# Reading a minibinder's interface with a core-binding domain protein

The target is a core-binding (CB) domain-containing protein from Lederbergia citrea, and the sequence shown may be a single domain of it.

Target sequence: MGALKEQSRYDLLLAQFQYSDLYLNEKTKRSLERIRTFLYEETDVHYLVFIRQETLIQYLQYHRSKKFNRISFIQAINDIKIFLFFLKSKKEITSIPKIDLSLQNLNLWINL

The binder is an 85-residue minibinder.

Starting sequence: NEFDNIEFTEGDIYAIFAHLARKYKGLNPKELAELLREAAEAYVKSKRTPEEAARIFRKFLKKLTNASEERRRRLLEEFKRELNA

Co-folded model of the target and the binder:
């Protein structure tokens, strides 16, 4: 994986995480920054339109397993809610992923 | 700031309560799911923040250890009352 390829993905993600016209407070900006950083460092995502439920679950698992810069499970859920609301604000995003909160997913939540 | 007032749904708090209960072994999966659903439903009707509800739920979980079915039901009602205090 070449340095030129990673710089391009970094720039693509940064361009998609533009929110200056949304008047966000600092906590909300930090939530979006945590997710952008996660997408860049822990996934191979290039475009937000391709994010699926799997990616959101990986975000929860990531903060569950970290030893440094951990956030609470509640904060990680809140980060995801902020991110999904941010995706709704973007015209190019036509499908918003959801986390399945049904009884079928009980095993997911107890095993994180 | 639309982002400042994002509400937690019944499903969101269900996931949080399930995660908190991950080490609790006093109920089979069906019983646990029912208890979690009742707790999440009570949260949505309350005025508590997710953080407050999680603290109250943790207290409830500690009391559940080795509790009989009858005592579990009384403790769940106590949890619901505390959410609305």

The site on the target is largely hydrophobic. It takes in a patch around L22, L24, I82 and F85, a helical stretch from F73 to K81, and the chain's last segment, including L101 and W109. The binder approaches mainly with its N-terminal loop and first helix.

Every structure and outcome here comes from a prediction model, and no binding was measured. Each round mutates the running best and is compared with it.

## Round 1: I6F + F8L

What happens when the binder's N-terminal loop takes I6F + F8L? The result is a much poorer predicted binder. Binder I6 lay against the target's K81, I82 and F85, whereas F6 keeps only K81. Binder F8 covered the target's I74, I77, N78 and K81, which the smaller leucine hardly reaches. Both replacements are hydrophobic, so shape probably matters here as well as oiliness.

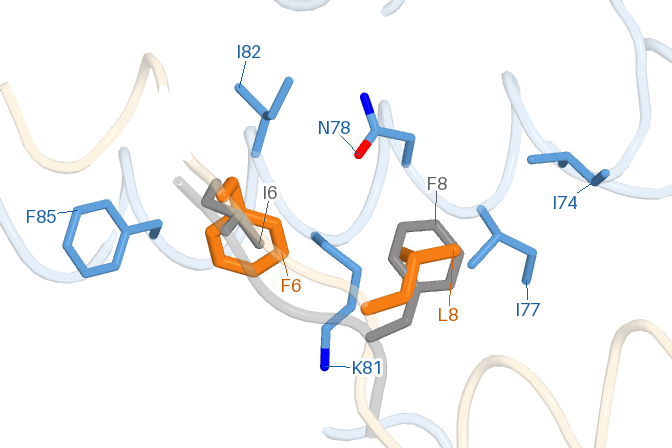
F8L and I6F beside target I74, I77, N78, K81, I82 and F85, with old side chains gray, new ones orange and target residues blue. Each close-up shows one of several predicted models, with close polar atoms joined by dashes; the text follows the consensus of the predictions, so the two can differ.

## Round 2: E7D + F8Q

How does the same loop take E7D + F8Q? Predicted binding is far poorer. Binder D7 retains the backbone hydrogen bond to target K81, but Q8 rests only on target N78. Pulling a ring off two isoleucines and substituting a polar amide seems the likelier cost, though neither mutation is tested alone.

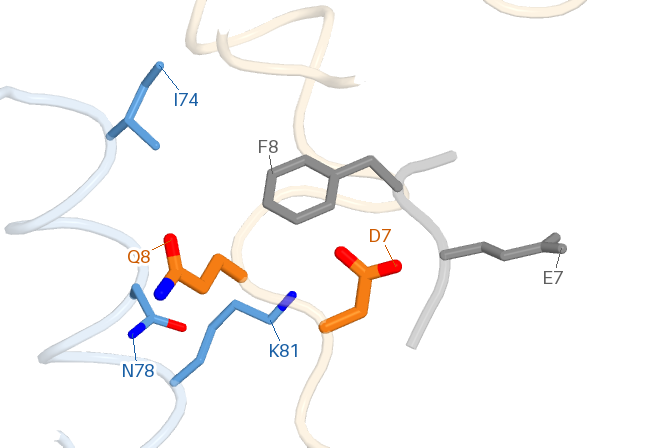
F8Q and E7D near target I74, N78 and K81, with the old binder laid onto the new pose.

## Round 3: G11W + P50M

What comes of G11W + P50M, in the binder's first and third helices? This is a much poorer predicted binder, and the model cannot place it reliably. Binder G11 only grazed target L101, as P50 did target I74. A glycine may mark a spot with no room for tryptophan, but there are no trustworthy new contacts to check that against.

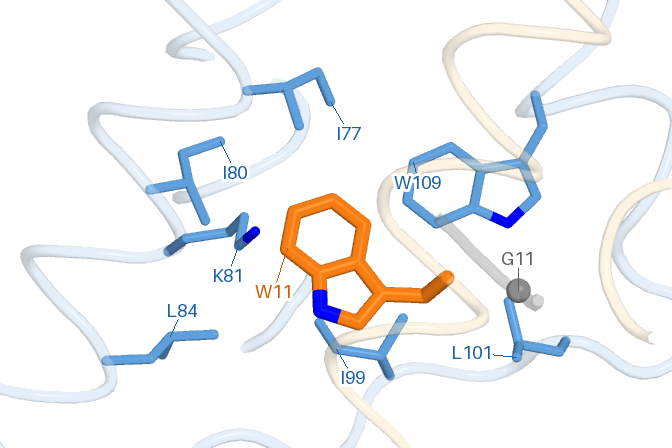
G11W among target I77, I80, K81, L84, I99, L101 and W109.

## Round 4: F3I + E51L

Where does F3I + E51L leave the binder? It is a poorer predicted binder. In the loop, binder F3 spanned the target's L22, L24, T28, I82, F85 and F86, while isoleucine holds just L24, I82 and F85. In the third helix, L51 nearly loses the contact E51 made with target I74. Either loss could contribute, and the starting design remains the running best.

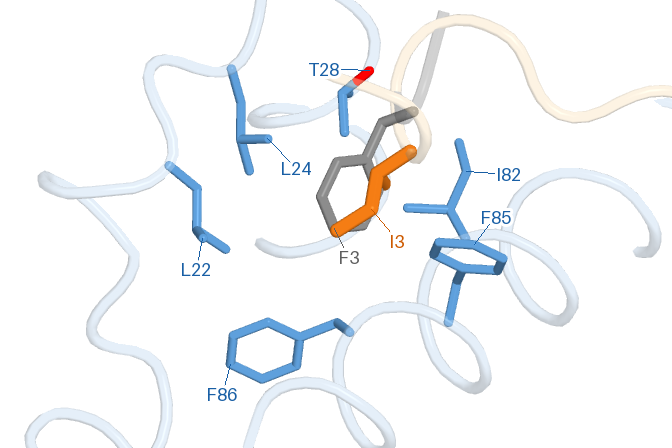
F3I against target L22, L24, T28, I82, F85 and F86.

## Round 5: E2R + A18M

And E2R + A18M, in the binder's loop and first helix? A far poorer predicted binder emerges. Binder position 2 still meets target F85 and position 18 still meets target W109, although binder R22 leaves target I110. The charge at position 2 is reversed, but the contacts offer no clear explanation for so large a drop.

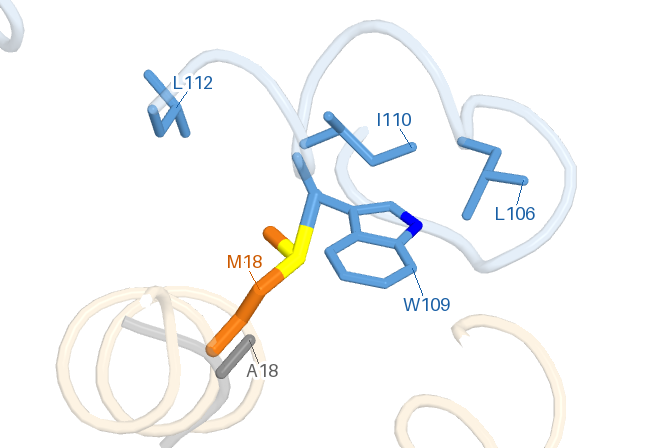
A18M near target L106, W109, I110 and L112.

## Round 6: F3M + I16E

What does F3M + I16E do to the binder? It makes a much poorer predicted binder, with no dependable placement. Binder F3 had filled the patch around target I82, and I16, in the first helix, had lain on target F73 and I74. Burying a carboxylate against those two would be costly, which makes I16E the chemical suspect.

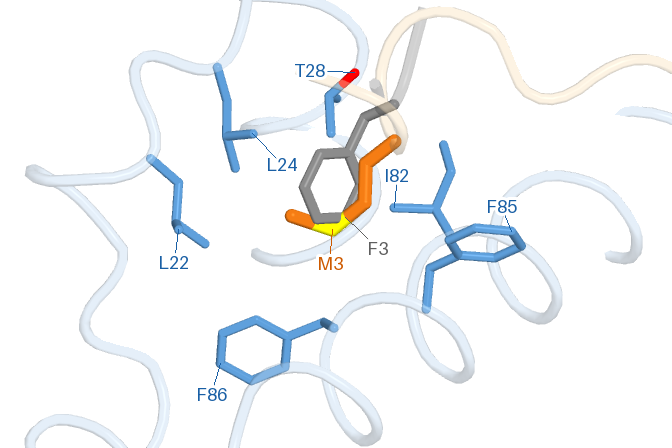
F3M beside target L22, L24, T28, I82, F85 and F86.

## Round 7: E2W + R22Y

How do the binder's loops fare with E2W + R22Y? The variant is far poorer as a predicted binder. Binder W2 stays on target F85, and Y22 stays on target I110 while removing a positive charge near target R64. However, binder Y14 and A18 both lose target W109. That loss may outweigh any relief from repulsion.

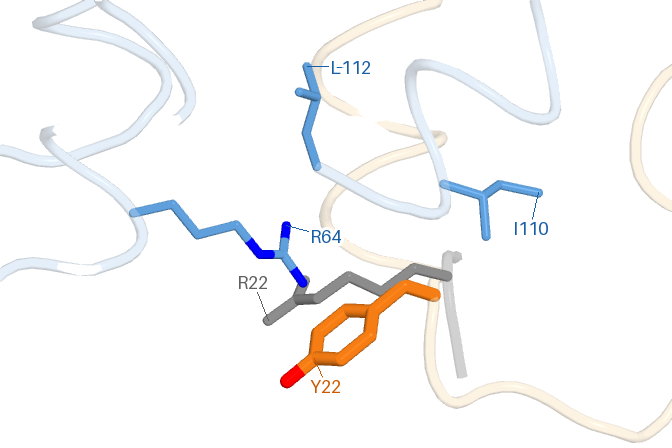
R22Y near target R64, I110 and L112.

## Round 8: Y14F + A15L

What follows from Y14F + A15L in the binder's first helix? The pair gives a better predicted binder and becomes the running best. Binder A15 touched only target W109, whereas leucine reaches I77, I99 and L101 as well. Position 14 trades the target's L103, L106 and W109 for L101, and the binder's second helix gains contacts with target L106 and I110. Fuller hydrophobic packing plausibly explains the gain, which belongs to the two mutations together.

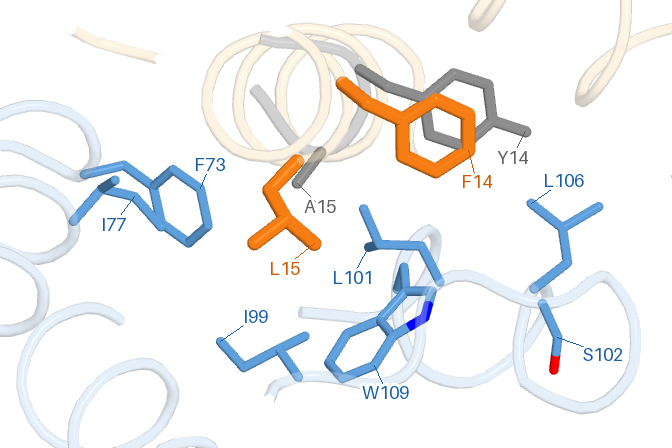
A15L and Y14F among target F73, I77, I99, L101, S102, L106 and W109.

## Round 9: H19F + R37Y

What about H19F + R37Y, in the binder's first and second helices? The predicted binder is poorer. Binder F19 keeps histidine's contacts with target R64 and F73, but cannot make its hydrogen bond to the backbone of target L112. Binder Y37, like the arginine, bonds to the backbone of target L101. The missing bond at position 19 is a reasonable guess at the cause.

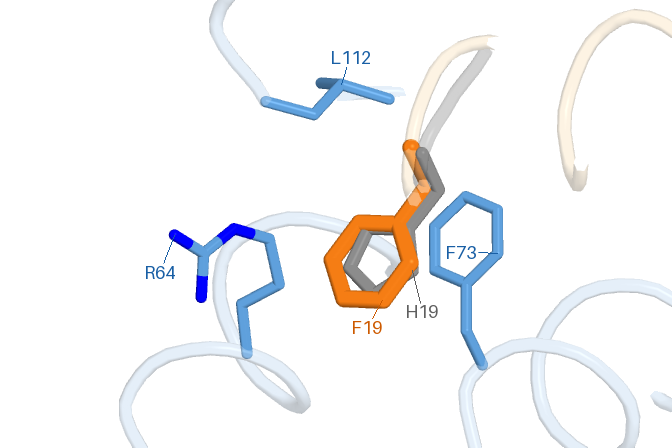
H19F beside target R64, F73 and L112.

## Round 10: D12E + A33V

How does the binder respond to D12E + A33V? It becomes a much poorer predicted binder. In the first helix, E12 preserves the salt bridge to target K81 and the contact with I77. In the second, V33 adds target L103 to L106. These contacts do not account for the decline, a reminder that conservative substitutions carry risk too.

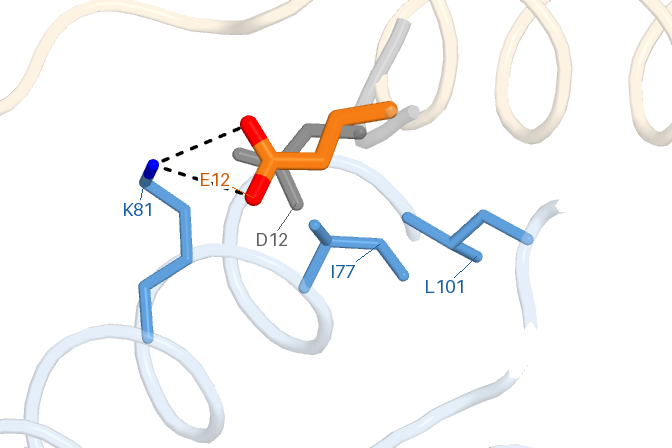
D12E near target I77, K81 and L101.

## Round 11: D4H + R22W

What is the effect of D4H + R22W in the binder's loops? Predicted binding is about the same, so the running best stands. Binder D4 hydrogen-bonded to target N25, while histidine bonds to its backbone and leans on target L24 and N25. Binder W22 removes the like charge near target R64 but makes little contact. Binder F3 also loses target I82, so gains and losses may cancel.

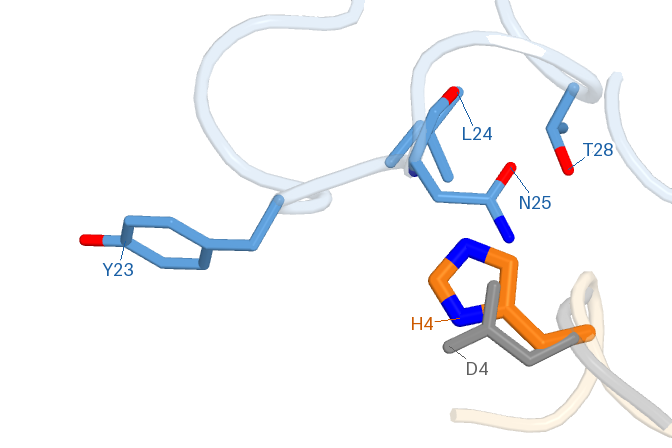
D4H beside target Y23, L24, N25 and T28.

## Round 12: F3M + A33G

What happens with the binder mutations F3M + A33G? The predicted binder is neither better nor poorer, and the pair is left behind. Flexible M3 covers most of phenylalanine's patch, exchanging target L22 for target L32. Binder G33 all but releases target L106. Methionine is tolerated here, which strengthens the suspicion of I16E in round 6, although the background differs.

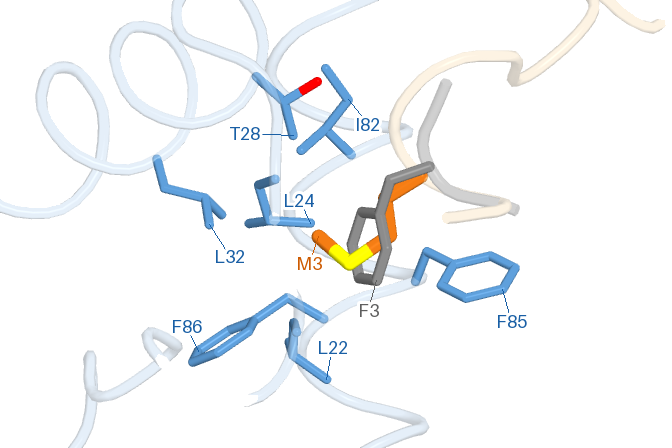
F3M against target L22, L24, T28, L32, I82, F85 and F86.

## Round 13: E7L + L15N

How does E7L + L15N turn out for the binder? Predicted binding is far poorer, and the docking is uncertain. Binder E7 bonded to target K81 through its backbone, which leucine could in principle also do. Binder L15 sat among the target's I77, I99, L101 and W109, where asparagine's amide would probably lack polar partners.

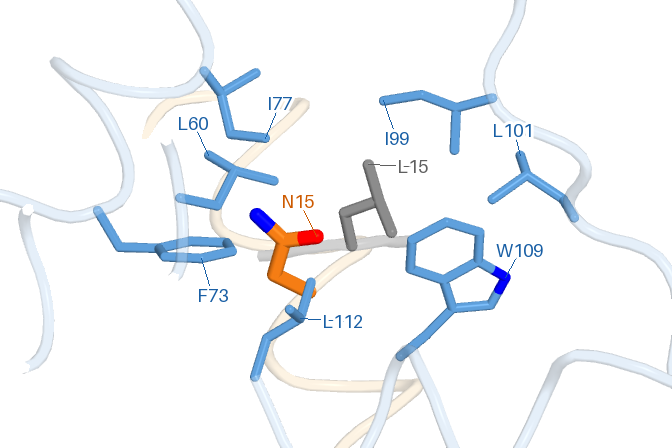
L15N near target L60, F73, I77, I99, L101, W109 and L112, with the variant laid onto the earlier design's pose.

## Round 14: F3I + F8W

Where does F3I + F8W in the binder's loop lead? It gives a comparable predicted binder and is not carried forward. Binder I3 again covers less than phenylalanine, while binder N1 and D4 pick up target L24. Binder W8 retains the target's I74, I77, N78 and K81, unlike leucine or glutamine, suggesting that this surface suits an aromatic ring. F3I is tolerable in this setting, so it cannot simply be blamed for round 4.

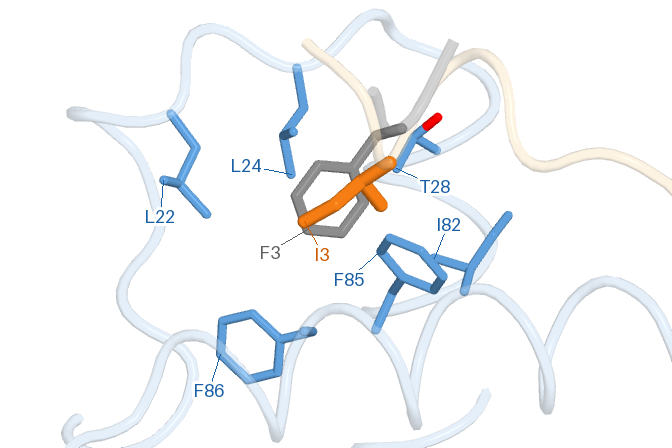
F3I beside target L22, L24, T28, I82, F85 and F86.

## Round 15: I16W + A18M

What does I16W + A18M bring to the binder's first helix? The outcome is a better predicted binder, the new running best. Binder W16 keeps target I74 but gives up F73, and M18 rests on target W109 as alanine did. Around them, binder F14 gains target W109, and binder L15 moves from the target's I77, I99 and W109 to F73 and L112. The gain may come from this repacking. A18M also appeared in round 5, so its value may depend on its companions.

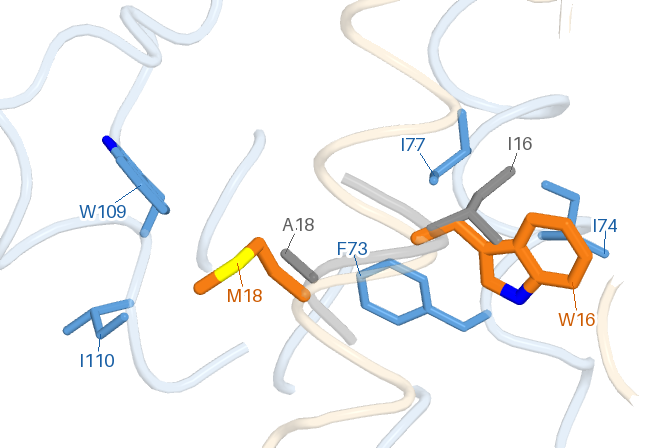
I16W and A18M near target F73, I74, I77, W109 and I110.

## Round 16: D4E + L15Q

What becomes of the binder with D4E + L15Q? It is a much poorer predicted binder, with no reliable position on the target. Binder D4 had bonded to target N25, and L15 had lain against target F73 and L112. As in round 13, an amide replaces that leucine, supporting the inference that position 15 needs a nonpolar side chain.

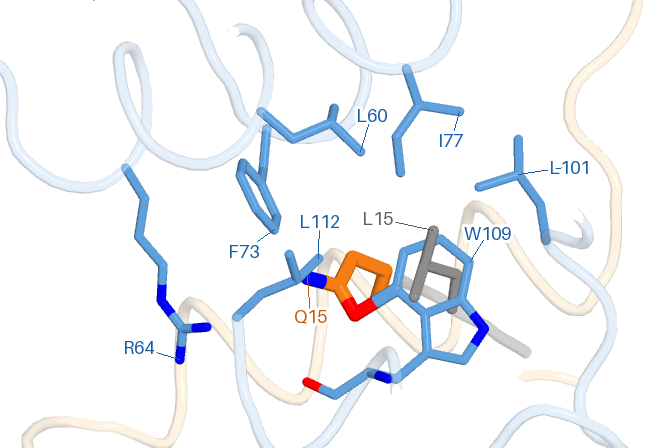
L15Q among target L60, R64, F73, I77, L101, W109 and L112.

## Round 17: H19K + R37Y

How does the binder fare with H19K + R37Y? The model gives a far poorer predicted binder and cannot settle on a pose. Binder H19 had nestled against the target's R64, F73 and L112, bonding to the backbone of L112, and binder R37 had bonded to the backbone of target L101. Lysine would put a positive charge beside R64. R37Y still docked in round 9, which points toward the lysine, though both rounds leave its own cost unresolved.

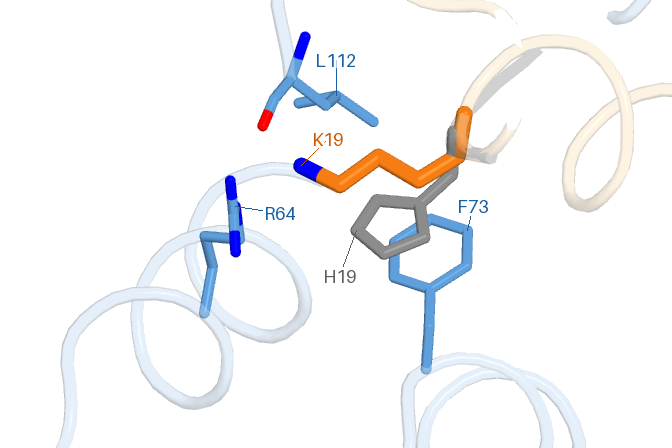
H19K beside target R64, F73 and L112.

## What the target asks of a binder

The best design overall comes from round 15. It carries Y14F + A15L + I16W + A18M and is a better predicted binder than the start, with a confidently modelled interface.

Final sequence: NEFDNIEFTEGDIFLWFMHLARKYKGLNPKELAELLREAAEAYVKSKRTPEEAARIFRKFLKKLTNASEERRRRLLEEFKRELNA

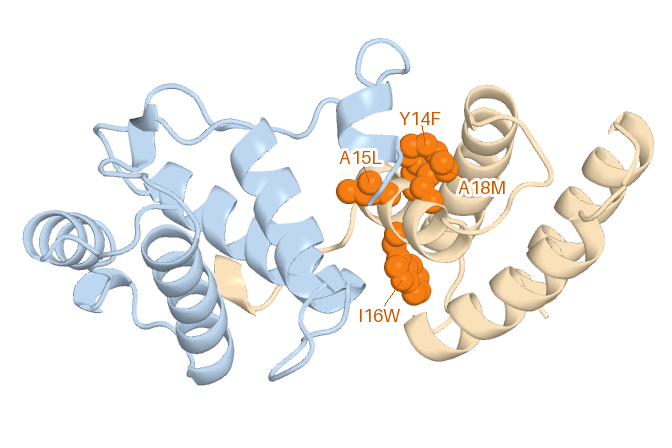
The whole final complex, with the target pale blue, the binder pale orange and side chains that differ from the start as orange spheres.

In the binder's loop, the predictions favor a sizeable hydrophobe at position 3, against target L24, I82 and F85. Phenylalanine is retained there, with methionine and isoleucine tolerated in some pairings. They also favor keeping isoleucine at 6 and an aromatic ring at 8, over target I74 and I77.

Along the binder's first helix, they favor hydrophobic bulk: F14 on target L101 and W109, L15 on target F73 and L112, W16 on target I74, and M18 on target W109. The best design also keeps several polar links, including binder D12 to target K81, and binder H19 and R37 to the backbones of target L112 and L101.

The predictions argue against polar side chains at binder positions 8, 15 and 16, tryptophan at 11, and replacing histidine at 19, especially with a positive charge. Because every mutation came with a partner, these preferences remain inferences.